A binder for this site on the DUF3783 domain-containing protein from Clostridiaceae faced a mixed chemical problem. It had to cover nonpolar side chains on a strand and nearby helices while accommodating the acidic and basic groups around them, which are costly to bury without partners. All structures and changes in binding described here were computational predictions, not laboratory measurements.

Target sequence: MDNNSSMLAYGFSDEENEILNSLCSEGSLKFKIIKNTMANMKVKDIVNGLMIEVYDKEMPEEKAILFNNIEDHKLEELIARIRANKNLGCILAVVTKTSKEWTFKELLRELLREREWYKNNSNKRA

Starting minibinder: MRETFRARLLRVAREEGGERAELIEEIIENAPYIGFSIDEEIFADWTEDEKVKLFLKRVEEKLSQ

This is the structural model for those sequences.
Amino acid sequence: MDNNSSMLAYGFSDEENEILNSLCSEGSLKFKIIKNTMANMKVKDIVNGLMIEVYDKEMPEEKAILFNNIEDHKLEELIARIRANKNLGCILAVVTKTSKEWTFKELLRELLREREWYKNNSNKRA
Amino acid sequence: MRETFRARLLRVAREEGGERAELIEEIIENAPYIGFSIDEEIFADWTEDEKVKLFLKRVEEKLSQ
């Protein structure tokens, strides 16, 4: 399913999206932009290109990248390249069997909750 | 080829999970916020094993809920 591999990007500028698109082209990945109008679409429908757009003004101002159907070694290489560019700082997540059934809004909220948990638990190293 | 973060998580879960190992592995495979999505700036000076332990702690908390 190599030609079903994709990166979905939310909250980036046009210039940042051009950088991400170039990374996808180099890796033979499809690149898709998630807009606020897609907030209530299930992630699997966004991946499959189904488009039902309803504006949702309550979306967080966050940057996120979702990785779909990418082999783990290639995925870690992509993450390293993204993290090397501080302007692309964002939440990184994978699309899973479970999360593909959520709306993008639901997934983003869960990712924010998880990030807060890790931040709150980062000082328990000892 | 080096071990990916997910492969390390699954290996540790198998070795330490006992009777719950299969359930823990299923949660790891379905979690959208998996190891490589952990914010590297927050954990920049953590070892990979420390990150794995923290991630597995989160999985265990979810099992308790």

Each variant was made from the running best, initially the starting design, and compared with it. The binder had 65 residues, and all higher residue numbers refer to the target.

## Variant 1: N30T/K57N/R58L

Binder N30 hydrogen-bonded to target T96 and T98, K57 lay near the like-charged K124, and R58 formed a salt bridge with E114 while resting against W117 and Y118. The triple mutant scored far below the starting design. T30 kept only the backbone bond to T96, N57 grazed W117 and K124, and L58 retained only W117. Lost polar pairing at T98 and E114 probably contributed, although no mutation was isolated.

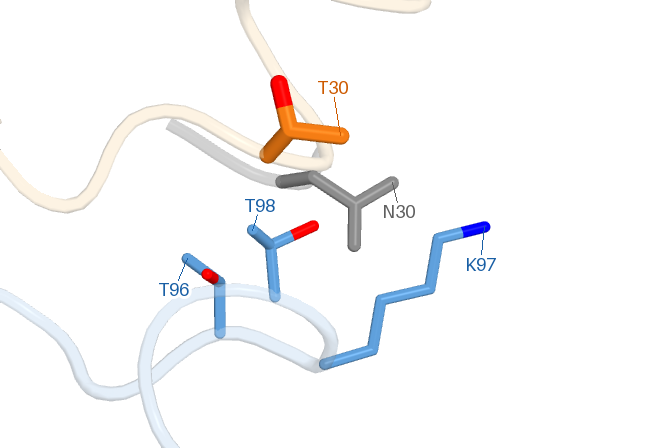
N30T beside target T96, K97 and T98, with the old side chain in gray, the new one in orange and target residues in blue. Dashes in these pictures mark polar contacts in a single prediction; the description keeps to bonds found in a majority of the models.

## Variant 2: R6F

In the binder's first helix, R6 lay against target D72 and formed a salt bridge with it. Phenylalanine was predicted to weaken binding greatly. The binder could no longer be placed reliably, suggesting that the charge pair, which a phenyl ring cannot form, helped anchor it.

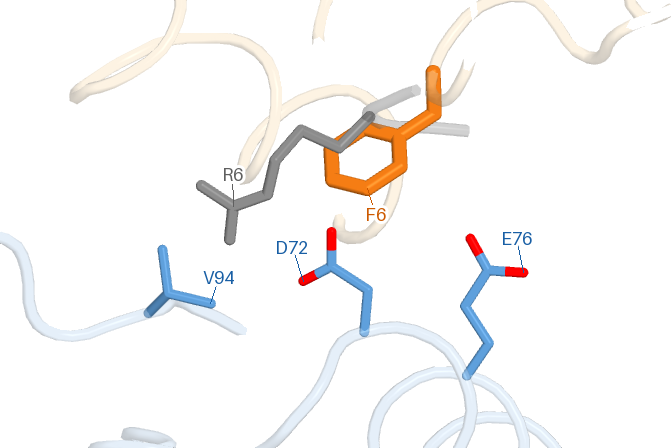
R6F laid onto the earlier design's pose, with target D72, E76 and V94.

## Variant 3: E40Q/D45I/E50D

All three binder carboxylates formed salt bridges: loop residue E40 with target R83, and D45 and E50 with R125. This variant fell far below the running best. Its pose was too uncertain to assign contacts. Removing two negative charges opposite arginines was a plausible cause.

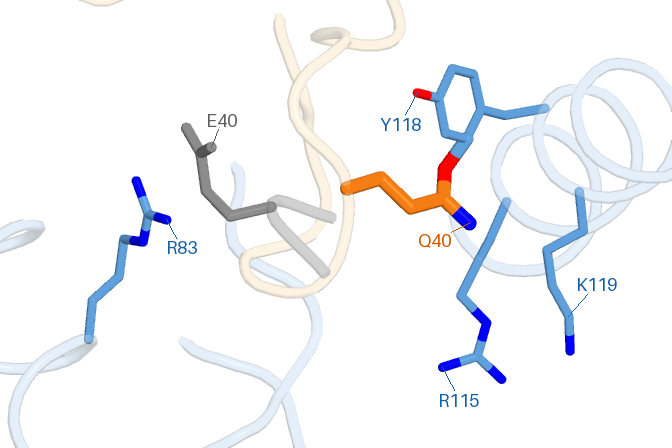
E40Q with target R83, R115, Y118 and K119.

## Variant 4: Y33F/E41K/E50D

In the binder's long loop, Y33 contacted target L111, E114 and Y118, whereas E41 had no consistent partner. E50, in the third helix, paired with R125. Predicted binding was essentially unchanged, and the mutations were not kept. None of the new residues held a steady contact, so the lost interactions appeared dispensable or were offset in this combination.

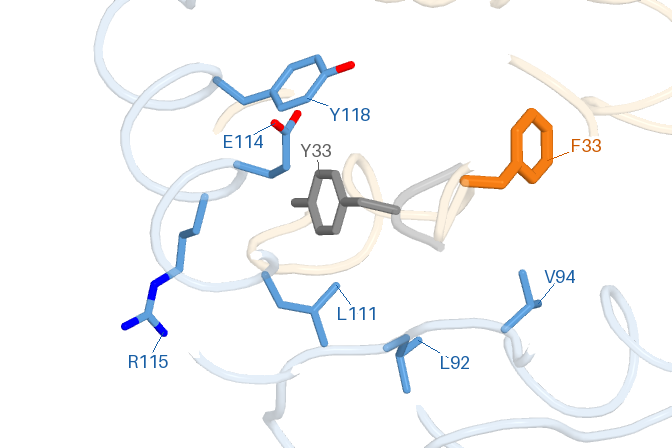
Y33F with target residues including L111, E114 and Y118.

## Variant 5: E50K

This mutation reversed the charge of binder E50, a salt-bridge partner of target R125. It scored below the running best. K50 made no lasting contact. Because variant 4 had lost the same bridge without a net penalty, placing a positive charge near the arginine was the likelier problem.

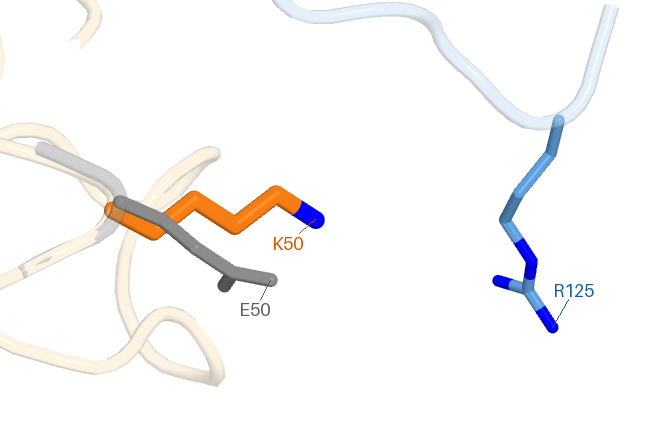
E50K with target R125.

## Variant 6: E29W/S37N/I38F

Binder E29, in the second helix, grazed target T96, while in the loop S37 rested on L92 and I38 just reached R83. Together the mutations were predicted to strengthen binding, and this variant became the running best. W29 remained peripheral, but N37 and F38 both settled against Y118. Binder R6 lost its packing on D72 but kept the salt bridge. Better coverage of the tyrosine ring may explain the gain, which could not be assigned to any one mutation.

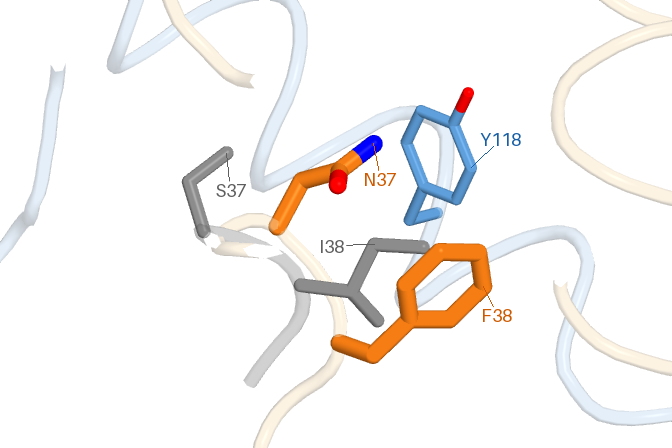
S37N and I38F with target Y118, the old binder laid onto the new pose.

## Variant 7: F36P

In the new running best, binder F36 covered a nonpolar patch of target L75, I79, L92, A93 and V94, and its backbone hydrogen-bonded to R83. Proline scored about the same and was not adopted. P36 kept the I79 contact and the R83 bond. Its ring may have offset reduced coverage by stiffening the loop.

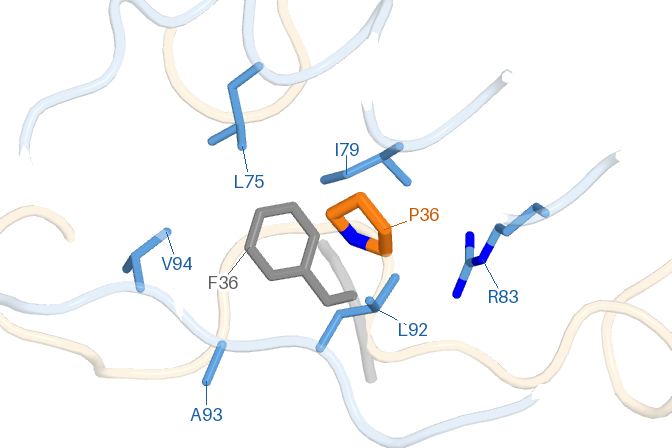
F36P with target L75, I79, R83 and L92 to V94.

## Variant 8: R6Y

Tyrosine replaced binder R6, which still paired with target D72. Predicted binding weakened sharply. Y6 found no stable partner, the binder shifted, and M1, R2 and T4 lost contacts with target H73 or D72. As with R6F, the result suggested that the salt bridge held the N-terminal segment in place.

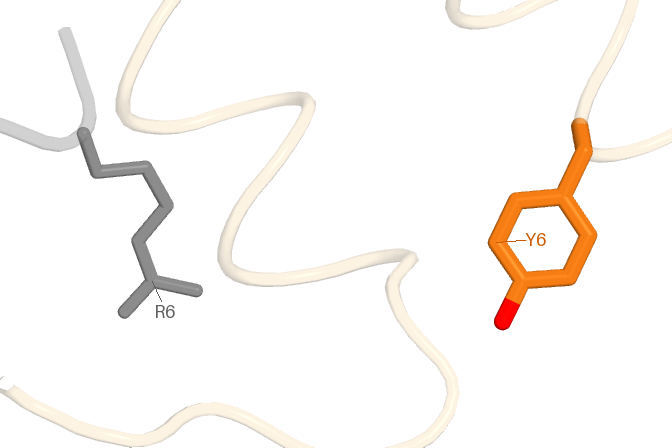
R6Y, with the old binder laid onto the new pose and no target residue near enough to draw.

## Variant 9: F36Y

This mutation added a hydroxyl to binder F36, the ring covering the patch around target I79 and L92. The variant scored level with the running best, which was retained. Y36 kept I79 and the backbone bond to R83, and gained a hydrogen bond to E76, but left L75 and the strand. The new polar contact may have balanced the lost packing.

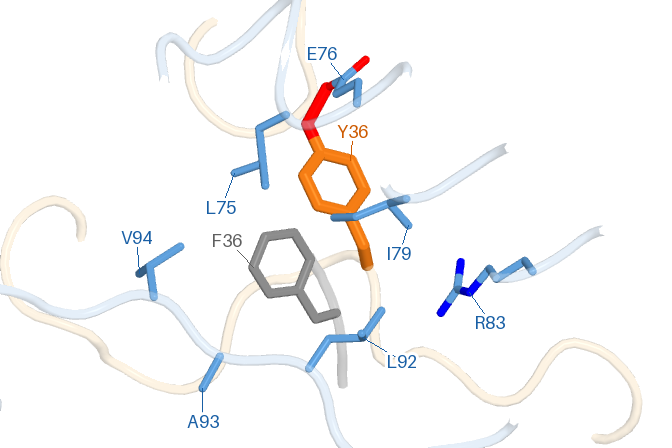
F36Y with target residues including E76, I79, R83 and L92.

## Variant 10: T4K/Y33H/F38W

Binder T4 nestled against target D72, H73 and E76, Y33 against L111 and E114, and F38 against Y118. The combination scored far below the running best. K4 disengaged, H33 retained only E114, and W38 stayed on Y118. Binder M1, R2 and F5 also lost contacts with H73 or E76. A loosened N-terminus and poorer coverage of L111 were both possible causes.

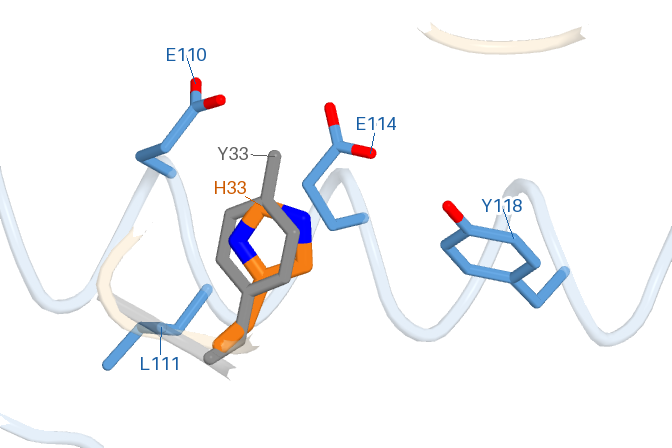
Y33H with target E110, L111, E114 and Y118.

## Variant 11: R2M/F5L/E61L

The backbones of binder R2 and F5 hydrogen-bonded to target H73 and E76, respectively, and E61 lay against W117. A large weakening of binding was predicted. L61 still met W117, but both backbone bonds were lost. The binder's loop also rearranged, with I34 gaining nonpolar contacts as F36 left L75 and I79. The new side chains may have disturbed the N-terminal backbone geometry that those bonds required.

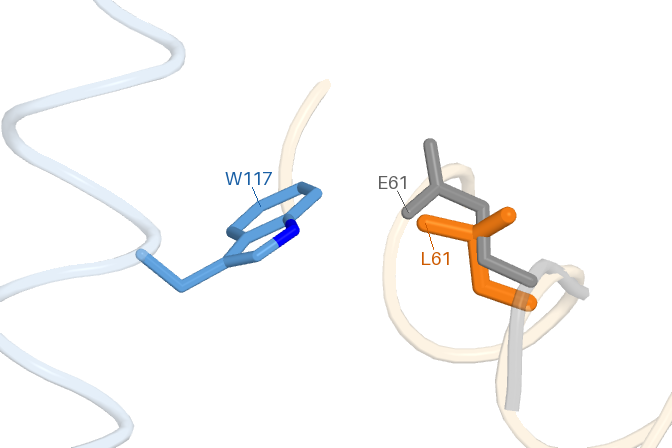
E61L with target W117.

## Variant 12: K57A

K57, in the binder's third helix, had no persistent target contact in the running best. Shortening it to alanine made little difference to predicted binding, so lysine stayed. A57 was likewise unengaged, although binder R6 regained its packing on D72. Any repulsion between K57 and target K124 was apparently minor.

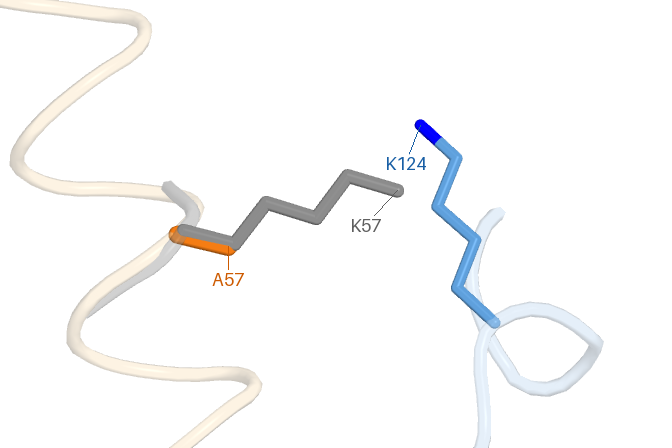
K57A with target K124.

## Variant 13: E50D

By this stage binder E50 no longer engaged the target steadily. Aspartate scored on a par with glutamate and was not carried forward. D50 only brushed target K124. Together with E50K, this suggested that charge mattered more here than side-chain length.

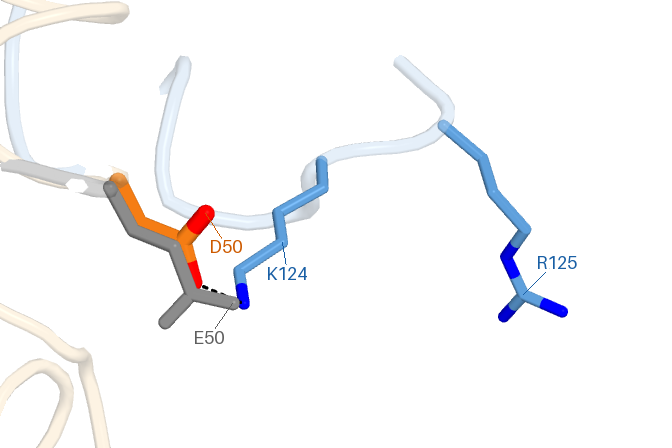
E50D with target K124 and R125.

## Variant 14: A31L

At the start of the binder's long loop, A31 made glancing contact with target V94 and T96. The leucine variant scored above the running best and replaced it. L31 touched the same residues just as lightly, so its own contacts did not explain the gain. Elsewhere, binder R6 packed against D72 again, I42 reached S122, E40 exchanged its R83 salt bridge for contact with K119, and F36 left L75. An indirect effect on loop conformation was possible.

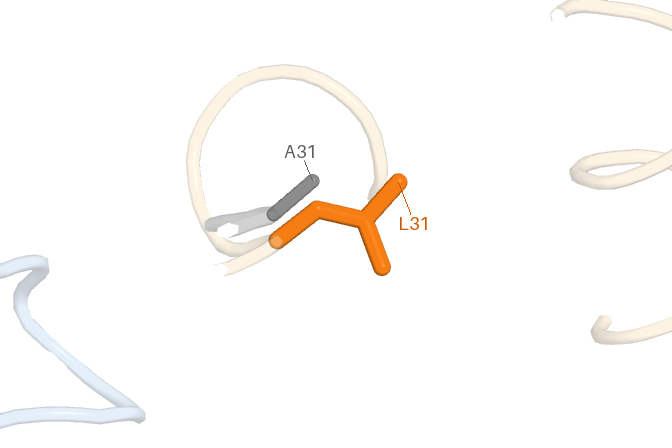
A31L, with no target residue near enough to draw.

## Variant 15: R6Y/F43H/D45N

Binder R6 paired with target D72, F43 lay against Y118 and S122, and D45 held R125 through a salt bridge and a backbone hydrogen bond. These mutations were predicted to weaken binding substantially. In a shifted pose with fewer N-terminal contacts, Y6 merely skimmed D72, H43 hydrogen-bonded to S122 but left Y118, and N45 disengaged. R6Y had been damaging alone and may have sufficed, leaving the other two effects unresolved.

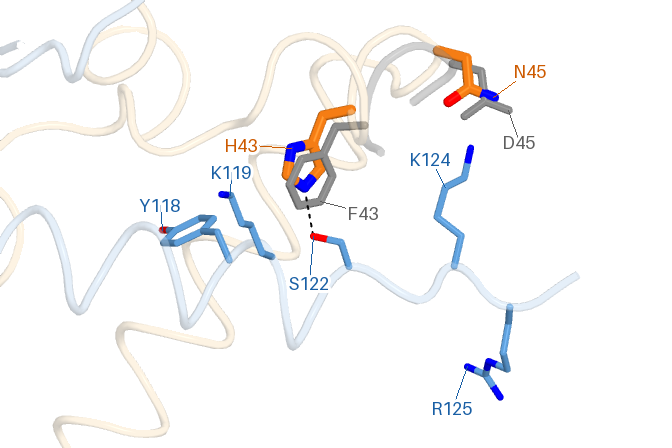
F43H and D45N with target Y118, K119, S122, K124 and R125.

## Variant 16: F36S

Binder F36 now covered target I79, L92, A93 and V94. With serine there, the design scored far below the running best. S36 made a backbone bond to R83 but packed only against L92. Binder P32 lost W102, and E40 replaced D39 as the partner of R83. A small polar side chain probably left the nonpolar patch poorly covered.

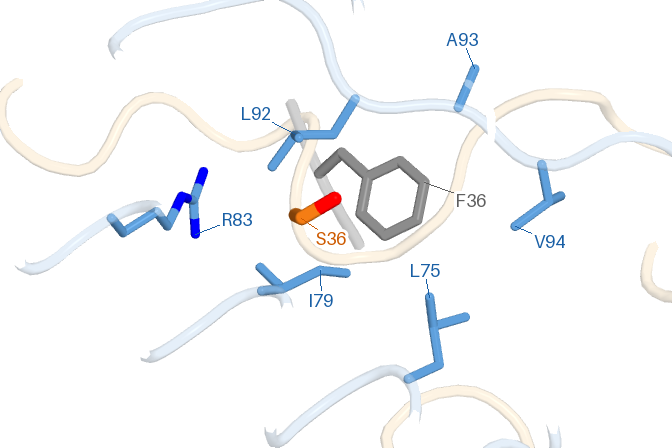
F36S with target L75, I79, R83 and L92 to V94.

## Variant 17: F36L/F43L/E61F

Binder F36 occupied the same patch, F43 contacted target Y118 and S122, and E61 hydrogen-bonded to W117. Modelled binding was much weaker after the three mutations. L36 kept most of the patch but not V94, L43 scarcely reached S122, and F61 met W117 without a hydrogen bond. Binder Y33 and N37 also left Y118. Uncovering that ring or losing the W117 bond may have mattered, so leucine at position 36 could not be judged separately.

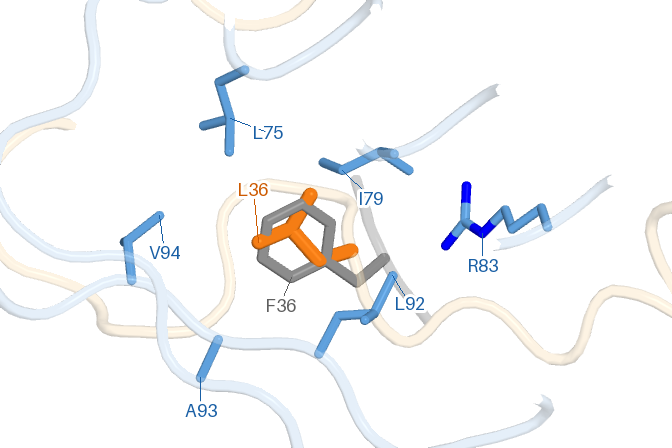
F36L with target L75, I79, R83 and L92 to V94.

## Variant 18: F36G

Glycine removed the binder side chain that spanned target I79 and L92 to V94. The variant scored far lower than the running best. G36 only grazed R83, C90 and L92, and binder R2, R6 and P32 lost contacts. Since proline and tyrosine had been tolerated, the likely cause was too little nonpolar bulk against I79, perhaps compounded by loop flexibility.

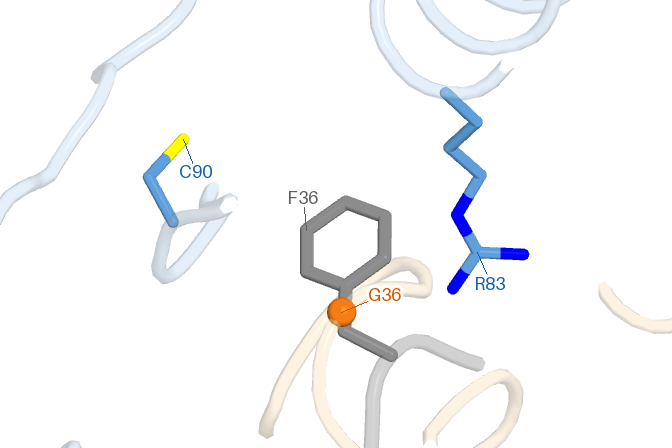
F36G with target R83 and C90, the old binder laid onto the new pose.

## Variant 19: N30V/L31A/R58W

Binder N30 hydrogen-bonded to target T96 and T98, L31 lightly touched V94 and T96, and R58 paired with E114 beside W117 and Y118. The set was predicted to weaken binding greatly. V30 kept the T96 bond but only packed against T98, A31 brushed T96, and W58 contacted E114 and W117 without a salt bridge. The polar losses echoed variant 1 and probably added to the cost of reverting A31L.

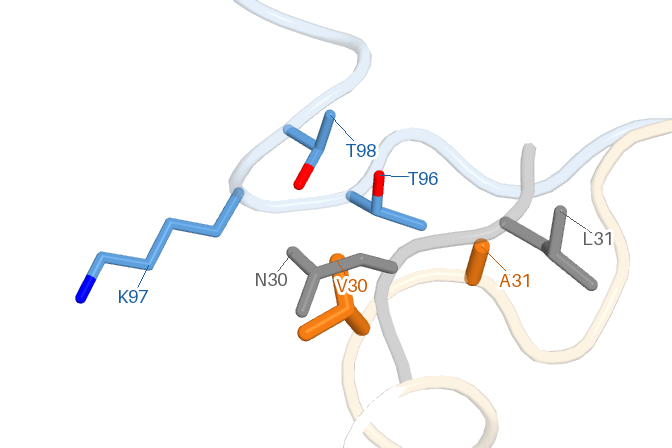
N30V and L31A with target T96, K97 and T98.

## The resulting design and the site's preferences

The overall best was variant 14, which carried E29W/A31L/S37N/I38F. It scored far above the starting design, and its interface was predicted with confidence.

Final sequence: MRETFRARLLRVAREEGGERAELIEEIIWNLPYIGFNFDEEIFADWTEDEKVKLFLKRVEEKLSQ

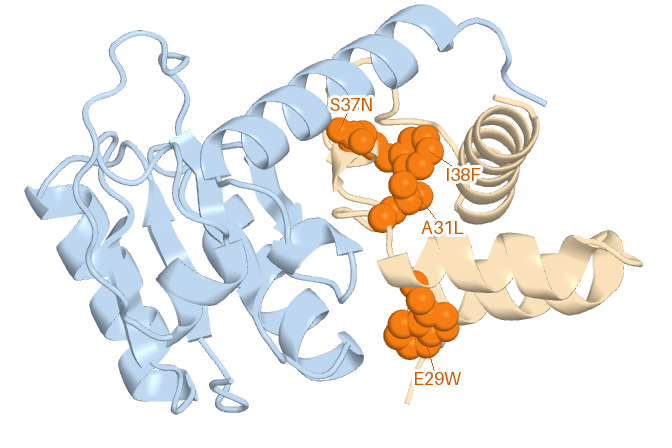
The whole final complex, with the target in pale blue, the binder in pale orange and side chains that differ from the start as orange spheres.

The predictions favored a largely nonpolar binder loop held between polar anchors. Position 36 needed enough nonpolar surface to reach target I79, which phenylalanine, tyrosine and proline supplied. Nearby, binder P32 bonded to the V94 backbone, while Y33, N37, F38 and F43 gathered around target Y118. Leucine was preferred to alanine at position 31, whereas W29, N37 and F38 were supported only as a set.

The clearest polar preference was arginine at binder position 6, opposite target D72. Combined mutations also argued, less directly, for preserving the N-terminal segment along H73 and E76, the N30 amide at T98, R58 at E114, and acidic loop residues facing R83 and R125. The predictions disfavored phenylalanine or tyrosine at position 6, serine or glycine at 36, and lysine at 50, and combinations that traded paired polar groups for hydrophobic ones repeatedly scored poorly.